# Mutating a minibinder against IacB

The target is the IacB protein, and its candidate partner is a 72-residue helical minibinder.

Target sequence: MEAKKSLRVLFCMGINQNFFDAEPAEAKAVWAAFGEMWNGIHDLPGVHVFGNLDDDQSMVGPSAGWPWTTYLLADVPDIETVHAACNLFRTTVVGEGPYKLWKYCKVEARVGRELIIQR

Starting binder: SELEFKKRILNMRVQRMRRRLRADPNADQTPDFQSNFANAQKLLREILAAAGISMEGITFEILVDYVRRHLQ

Predicted complex (target, then binder):
């Protein structure tokens, strides 16, 4: 695989009302499943995570309807790997099932390249 | 820990409510918002009780202030 052809990806993640409607034991199971998915992204071949953030301090600006709260910035080797990462939301089981992580949260990937601006 | 998890869920509920109100000033009239508010009040009472503190009359402003001062 050509190392210089990596995609620069921002995974945007959000939590929907199903999580907030869950009973405490279910909410714990969702949190654990989120951690499994999170670790799964890190473990995908060729993925290099630069960092992450949770925007729970504040939102500055006019974007009051912004649905995302959690972000993971990574270099990813190809589009198939981007799909594999996002698919972890559909395959990661919550507790003993039958529900998967996608019932409670959402993900979108912003797929691009390194931005170079001369300083 | 169970206390750390409660604090995390409290923060998540408060931030969700804040975002809802920014998008719609009348969001506090919806059942989902009222449920989140009641659950946030319960969580803060439990967190404070673990520290030996009793508090009545928890307003939305108190919830926001607590999260900003202690969970950020």
């Amino acid at each position: 695989m050509e190392a210089k052809k990596s995609l620069r990806v921002l995974f945007c993640m959000g939590i929907n009302q199903n999580f907030f409607d869950a009973e405490p034991a279910e909410a714990k199971a969702v949190w654990a499943a989120f951690g499994e998915m999170w670790n799964g992204i890190h473990d995908l071949p060729g993925v290099h995570v630069f960092g992450n953030l949770d925007d729970d301090q504040s939102m500055v600006g006019p974007s009051a309807g912004w649905p995302w709260t959690t972000y993971l910035l990574a270099d990813v080797p190809d589009i198939e790997t981007v799909h594999a990462a996002c698919n972890l939301f559909r395959t990661t089981v919550v507790g003993e099932g039958p529900y998967k992580l996608w019932k409670y949260c959402k993900v979108e990937a912003r797929v691009g390249r390194e931005l170079i601006i001369q300083r | 820990s169970e206390l750390e998890f409660k604090k995390r869920i409290l923060n998540m509920r408060v931030q969700r409510m804040r975002r809802r109100l920014r998008a719609d000033p009348n969001a506090d009239q919806t059942p989902d918002f009222q449920s989140n508010f009641a659950n946030a009040q319960k969580l803060l009472r439990e967190i404070l009780a673990a520290a030996g503190i009793s508090m009545e009359g928890i307003t939305f402003e108190i919830l926001v202030d607590y999260v900003r001062r202690h969970l950020q």

The site on IacB has a helical part, which includes Gln17, Phe19, Phe20, Lys28 and Trp31, and a loop part, which includes Asp55, Asp56, Gln57 and Met59 through Trp68. All structures and binding changes described here are computed, not measured. Each variant is made from and compared with the baseline, the best design so far.

## Arg8Met/Gln15Asp

Does Arg8Met/Gln15Asp help or hurt?

Prediction: It helps, and becomes the baseline. Met8 rests against target Trp31 as arginine did, but without a charge. Asp15 still touches target Asp56, though it loses glutamine's hydrogen bond to that backbone and sits near the like-charged target Asp55. Binder Arg18 gains a hydrogen bond to the backbone of target Gln57. Methionine may suit the aromatic surface better, but the pair cannot show which mutation is responsible.

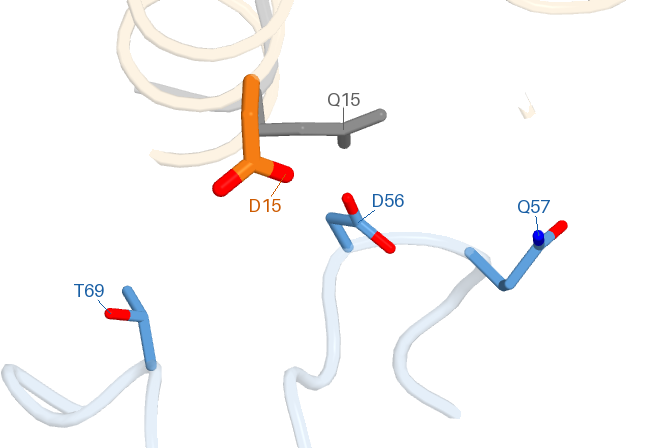
Gln15Asp with target Asp56, Gln57 and Thr69, showing the old side chain in gray, the new in orange and target residues in blue. These views use one predicted model apiece and draw its polar contacts as dashes; some don't hold up in repeat predictions, and the text doesn't count them.

## Arg19Met/Ala23Tyr

Does binding survive Arg19Met/Ala23Tyr intact?

Prediction: No, it weakens greatly, and the binder cannot be placed reliably. In the baseline, Arg19 forms a salt bridge with target Asp55, hydrogen-bonds to the loop backbone and lies against target Met59 and Thr69. Ala23 only grazes the loop. Methionine cannot replace those polar contacts, and tyrosine may crowd the loop, so either could be responsible.

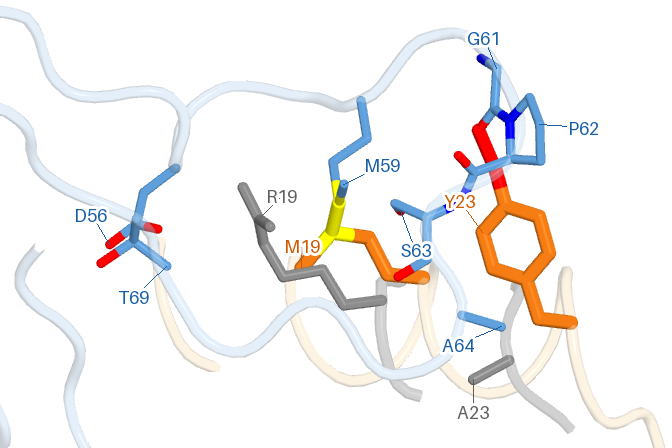
Arg19Met/Ala23Tyr with target residues including Asp56, Met59, Ala64 and Thr69.

## Glu2Asp

Would one anticipate weaker binding with Glu2Asp?

Prediction: No, comparable binding is anticipated, and Glu2 stays. Glutamate only brushes target Lys28 in the baseline, whereas aspartate forms a salt bridge with it. This charge pair near the binder's tip seems to contribute little.

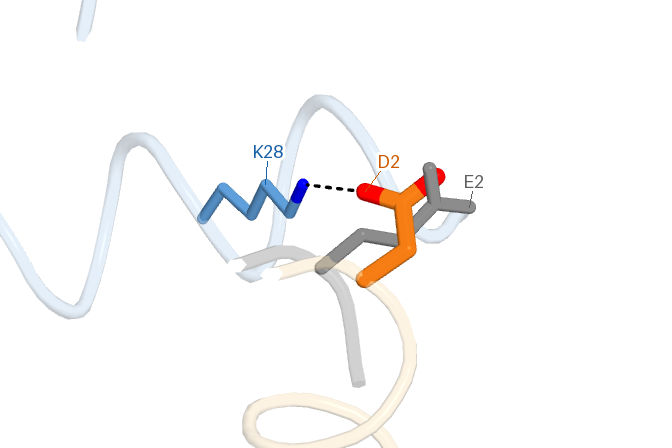
Glu2Asp with target Lys28.

## Phe5Asp/Asp15Glu

Does Phe5Asp/Asp15Glu reduce binding?

Prediction: Yes, sharply, leaving no dependable model of the complex. Binder Phe5 normally nestles against target Ala27, Lys28 and Trp31, a surface that a small, charged aspartate would probably cover poorly. Glu15 keeps a negative charge at a position facing target Asp55, and its share of the loss is unknown.

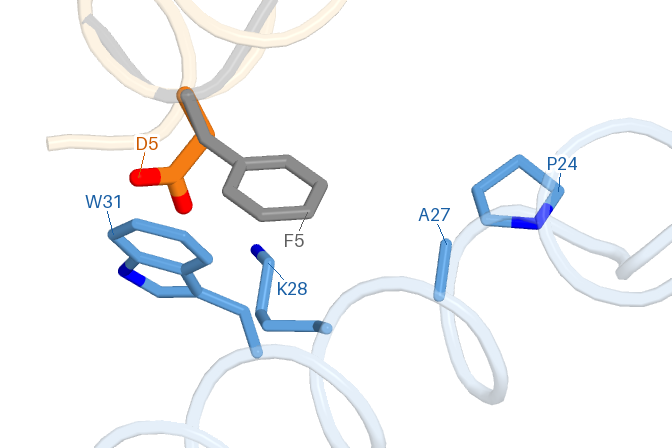
Phe5Asp, laid onto the baseline's pose, with target Pro24, Ala27, Lys28 and Trp31.

## Arg16Ser/Asp32Tyr

Is binding lower or higher after Arg16Ser/Asp32Tyr?

Prediction: Much lower, with the binder's position uncertain. Baseline Arg16 hydrogen-bonds to the target's Gln17 and Ile15 backbone and leans on its Phe20. Binder Asp32, on the second helix, also touches Gln17. Shortening one side chain while enlarging the other may disrupt this shared patch.

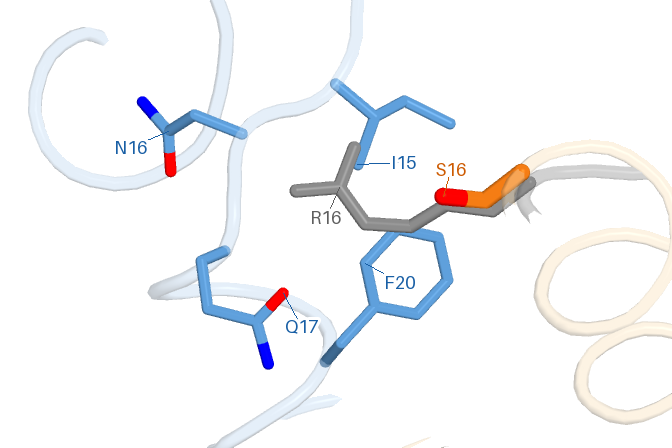
Arg16Ser with target Ile15, Asn16, Gln17 and Phe20.

## Arg13Trp/Arg22Leu

How would Arg13Trp/Arg22Leu change engagement with the target?

Prediction: It weakens engagement severely, and no trustworthy bound arrangement emerges. In the baseline, Arg13 lies against target Phe20 and hydrogen-bonds to its backbone, while Arg22 contacts target Met59. Tryptophan may be too bulky, or leucine may lack the reach and polarity that the loop favors.

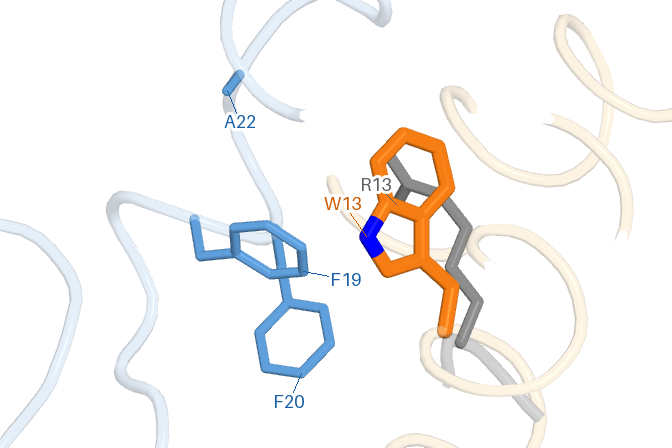
Arg13Trp with target Phe19, Phe20 and Ala22.

## Arg13Phe

Does Arg13Phe help or hurt?

Prediction: It helps greatly, and joins the baseline. Phe13 gives up arginine's backbone hydrogen bond but stays against target Phe20. Pairing two nonpolar rings is plausibly worth more than that bond, and avoids stripping water from a charged group.

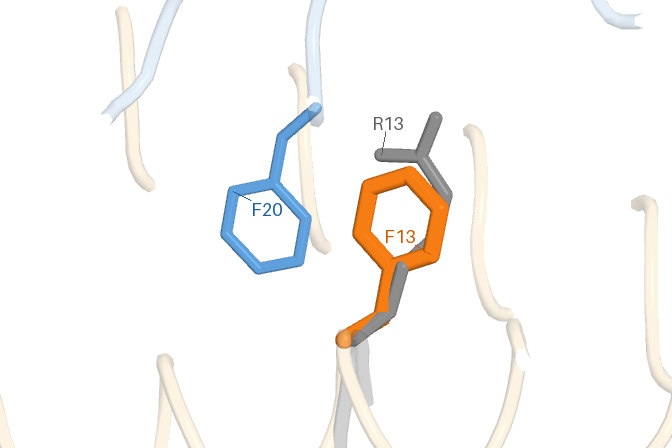
Arg13Phe with target Phe20.

## Arg22Asp/Asp32Pro

Does binding survive Arg22Asp/Asp32Pro intact?

Prediction: No, it weakens greatly. In this baseline, Arg22 hydrogen-bonds to the backbone of target Met59, Gly61 and Ser63. Aspartate, short and unable to donate such bonds, merely skims target Ala64. Pro32 still touches target Gln17 but may strain its own helix. Binder Arg20 replaces Arg16 in bonding to Gln17, and binder Gln72 loses its packing against target Gln57. Either mutation could drive the loss.

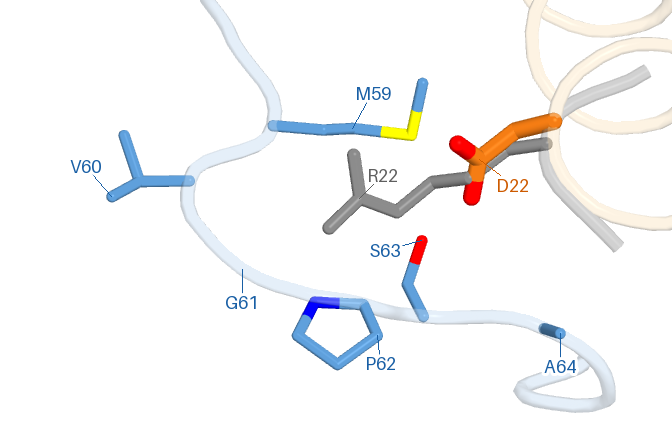
Arg22Asp with the target loop from Met59 to Ala64.

## Arg16Ser

Would one anticipate weaker binding with Arg16Ser alone?

Prediction: No, binding is expected to be comparable, and Arg16 stays. Serine keeps contact with target Phe20 but loses the hydrogen bonds to target Ile15 and Gln17, and binder Met12 slips off Phe20. Binder Arg20 picks up a bond to Gln17, which may compensate. This casts suspicion on Asp32Tyr in the earlier pair, although that variant also lacks Phe13.

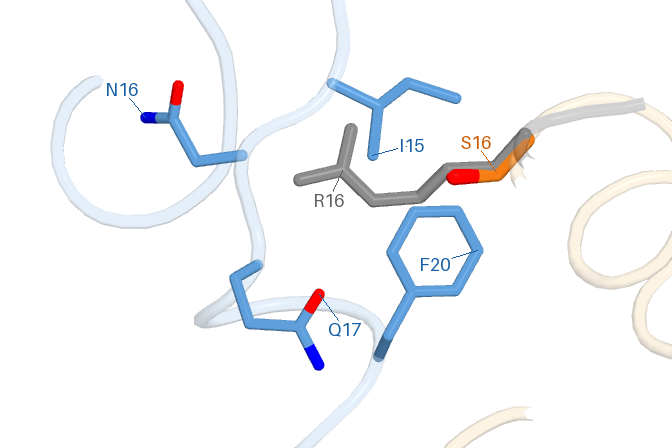
Arg16Ser with target Ile15, Asn16, Gln17 and Phe20.

## Arg19Thr

Does Arg19Thr reduce binding?

Prediction: Yes, by a wide margin. Threonine makes no lasting target contact, forfeiting arginine's packing, its backbone hydrogen bonds and its salt bridge to target Asp55. Binder Arg22 also lets go of target Met59, and binder Met12 of target Ile15. Arginine's length and charge appear to anchor the loop and steady other contacts.

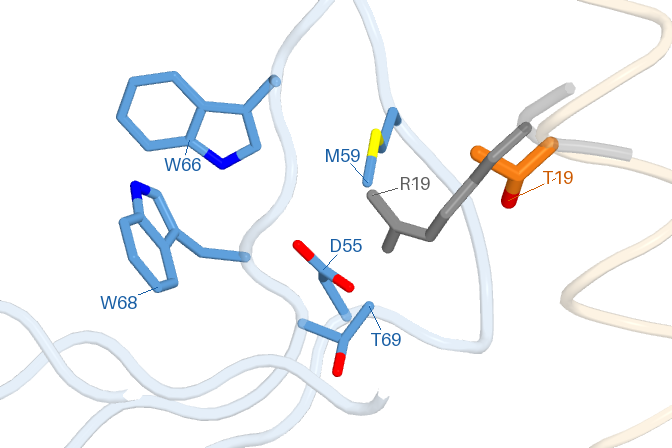
Arg19Thr with target Asp55, Met59, Trp66, Trp68 and Thr69.

## Phe13Met/Arg18Gln

Is binding lower or higher after Phe13Met/Arg18Gln?

Prediction: Much lower. Met13 still meets target Phe20, but with a flexible chain in place of a ring. Gln18 loses arginine's hydrogen bond to the backbone of target Gln57. Binder Met12 and Arg19 also lose packing against target Ile15 and Met59, respectively. The missing ring and the missing bond may both matter.

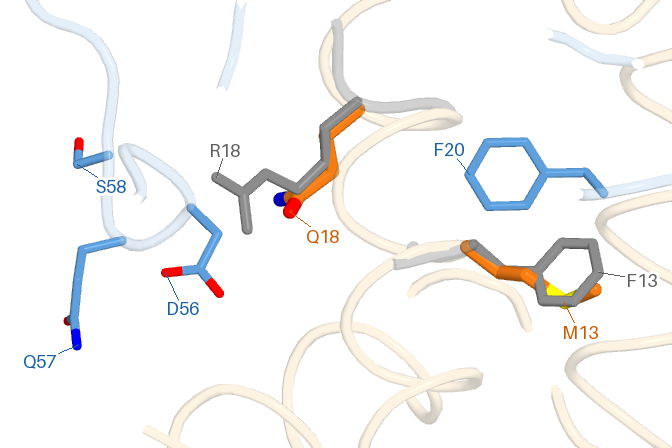
Phe13Met/Arg18Gln with target Phe20, Asp56, Gln57 and Ser58.

## Gln72Asn

How would Gln72Asn change engagement with the target?

Prediction: It leaves engagement essentially unchanged, and Gln72 stays. The shorter asparagine loses a hydrogen bond to the backbone of target Asp56 and scarcely reaches target Gln57, suggesting that these terminal contacts are dispensable.

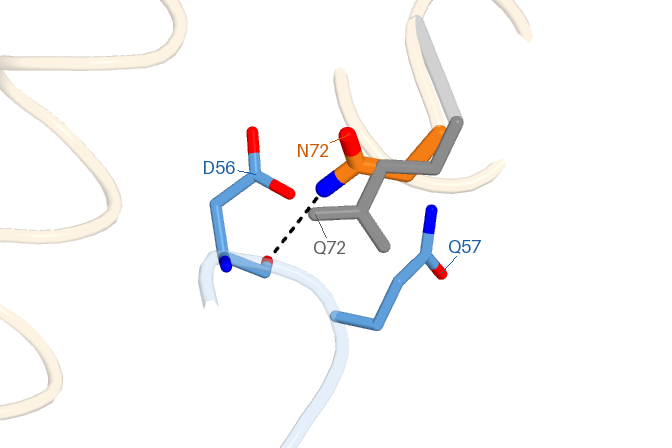
Gln72Asn with target Asp56 and Gln57.

## Asp15Gln

Does Asp15Gln help or hurt?

Prediction: It helps, so the original glutamine returns to the baseline. Both residues lie against target Asp56. Binder Arg19 loses its bond to the backbone of target Asp55, and binder Gln72 its packing against target Gln57, so the contacts do not explain the gain. Removing a negative charge beside two target aspartates is a plausible cause. The result also suggests that Met8 drives the first variant's improvement.

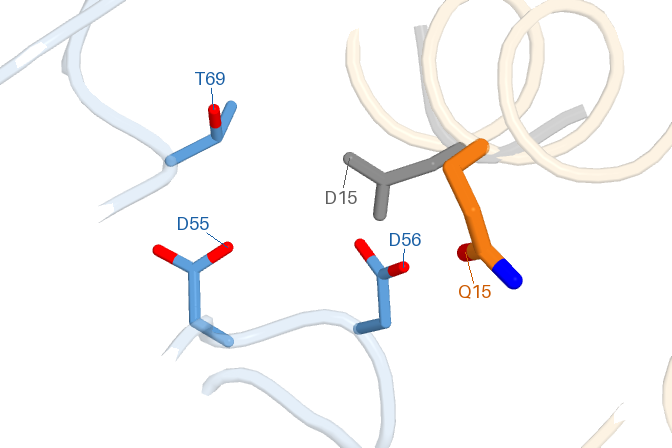
Asp15Gln with target Asp55, Asp56 and Thr69.

## Arg19Phe/Gln72Asn

Does binding survive Arg19Phe/Gln72Asn intact?

Prediction: No, it falls steeply. Phe19 settles against target Met59 and Trp66 but cannot form arginine's salt bridge or backbone hydrogen bonds, and binder Arg16 loses its bond to target Gln17. Binder position 72 makes only glancing contact either way. Since Gln72Asn alone is neutral on the previous baseline, Arg19Phe is the likely cause.

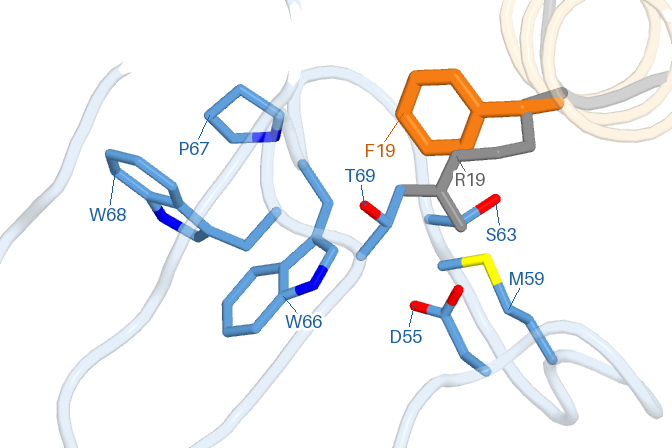
Arg19Phe with target residues including Asp55, Met59, Trp66 and Trp68.

## Arg16Ile

Would one anticipate weaker binding with Arg16Ile?

Prediction: Yes, weaker binding is anticipated. Isoleucine retains contact with target Phe20 but loses those with target Ile15, Asn16 and Gln17. Serine loses them too without penalty, so their absence is an incomplete explanation. Here binder Arg20 gains no substitute bond, and the branched shape or the changed baseline may also matter.

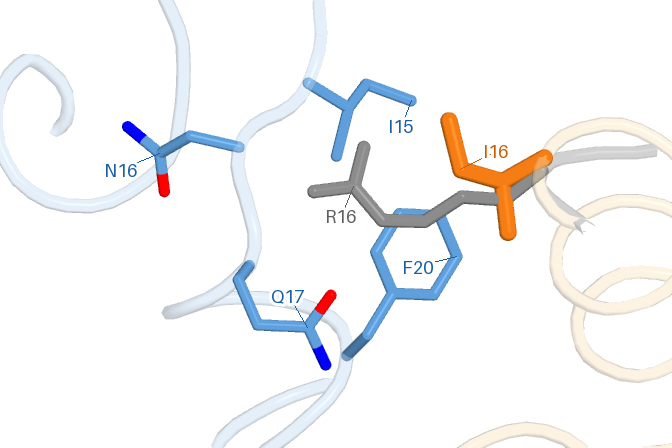
Arg16Ile with target Ile15, Asn16, Gln17 and Phe20.

## Asn36Leu

Does Asn36Leu reduce binding?

Prediction: Yes, greatly. Asn36, on the binder's second helix, hydrogen-bonds to target Gln17, whereas leucine contacts target Phe20. Binder Arg16 also loses its bond to Gln17 and its contact with target Asn16. The new nonpolar contact apparently cannot repay depriving Gln17 of these polar partners.

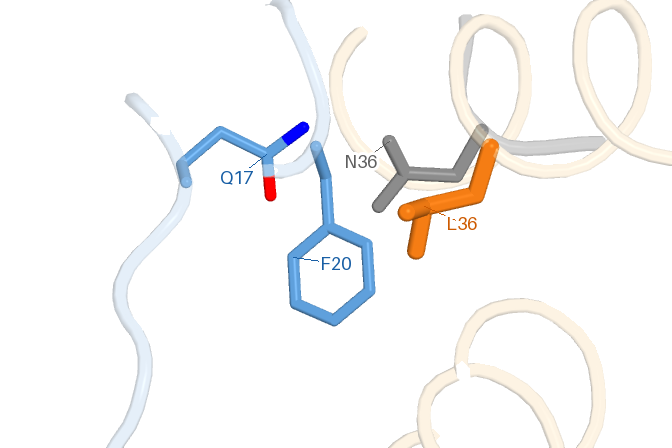
Asn36Leu with target Gln17 and Phe20.

## What IacB wants from a binder

The best design is Arg8Met/Arg13Phe, which has a confidently modelled interface and is predicted to bind far better than the start.

Final binder: SELEFKKMILNMFVQRMRRRLRADPNADQTPDFQSNFANAQKLLREILAAAGISMEGITFEILVDYVRRHLQ

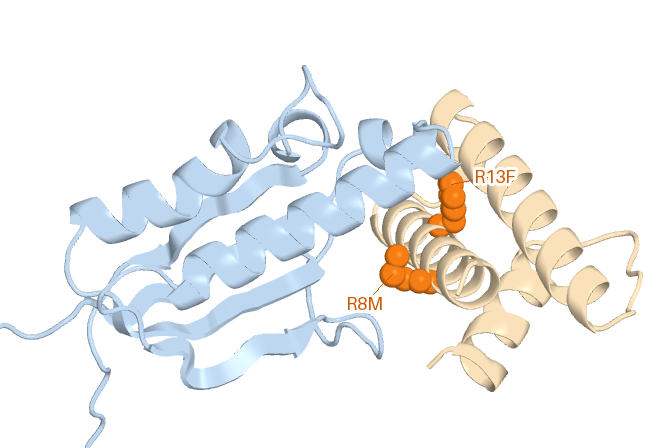
The final complex, with the target pale blue, the binder pale orange and its changed side chains, Met8 and Phe13, as orange spheres.

The predictions favor a nonpolar face on the binder's first helix, where Phe5 and Met8 cover target Trp31, and Ile9, Met12 and Phe13 meet the target's Phe19 and Phe20 patch. Phenylalanine at position 13 has the clearest support.

Elsewhere they favor polar binder side chains: Arg19 for target Asp55 and the loop backbone, neutral Gln15 beside the target's aspartates, and Asn36 for target Gln17. Binder Arg18 and Arg22 look worth keeping, though, like Phe5, they are changed only in pairs. Positions 2 and 72 tolerate conservative shortening, and position 16 accepts serine.

They disfavor a negative charge at binder position 15, isoleucine at 16, leucine at 36 and every tested replacement of Arg19. Nonpolar contact appears to pay against the target's aromatic rings, provided its Asp55 and Gln17 keep their polar partners.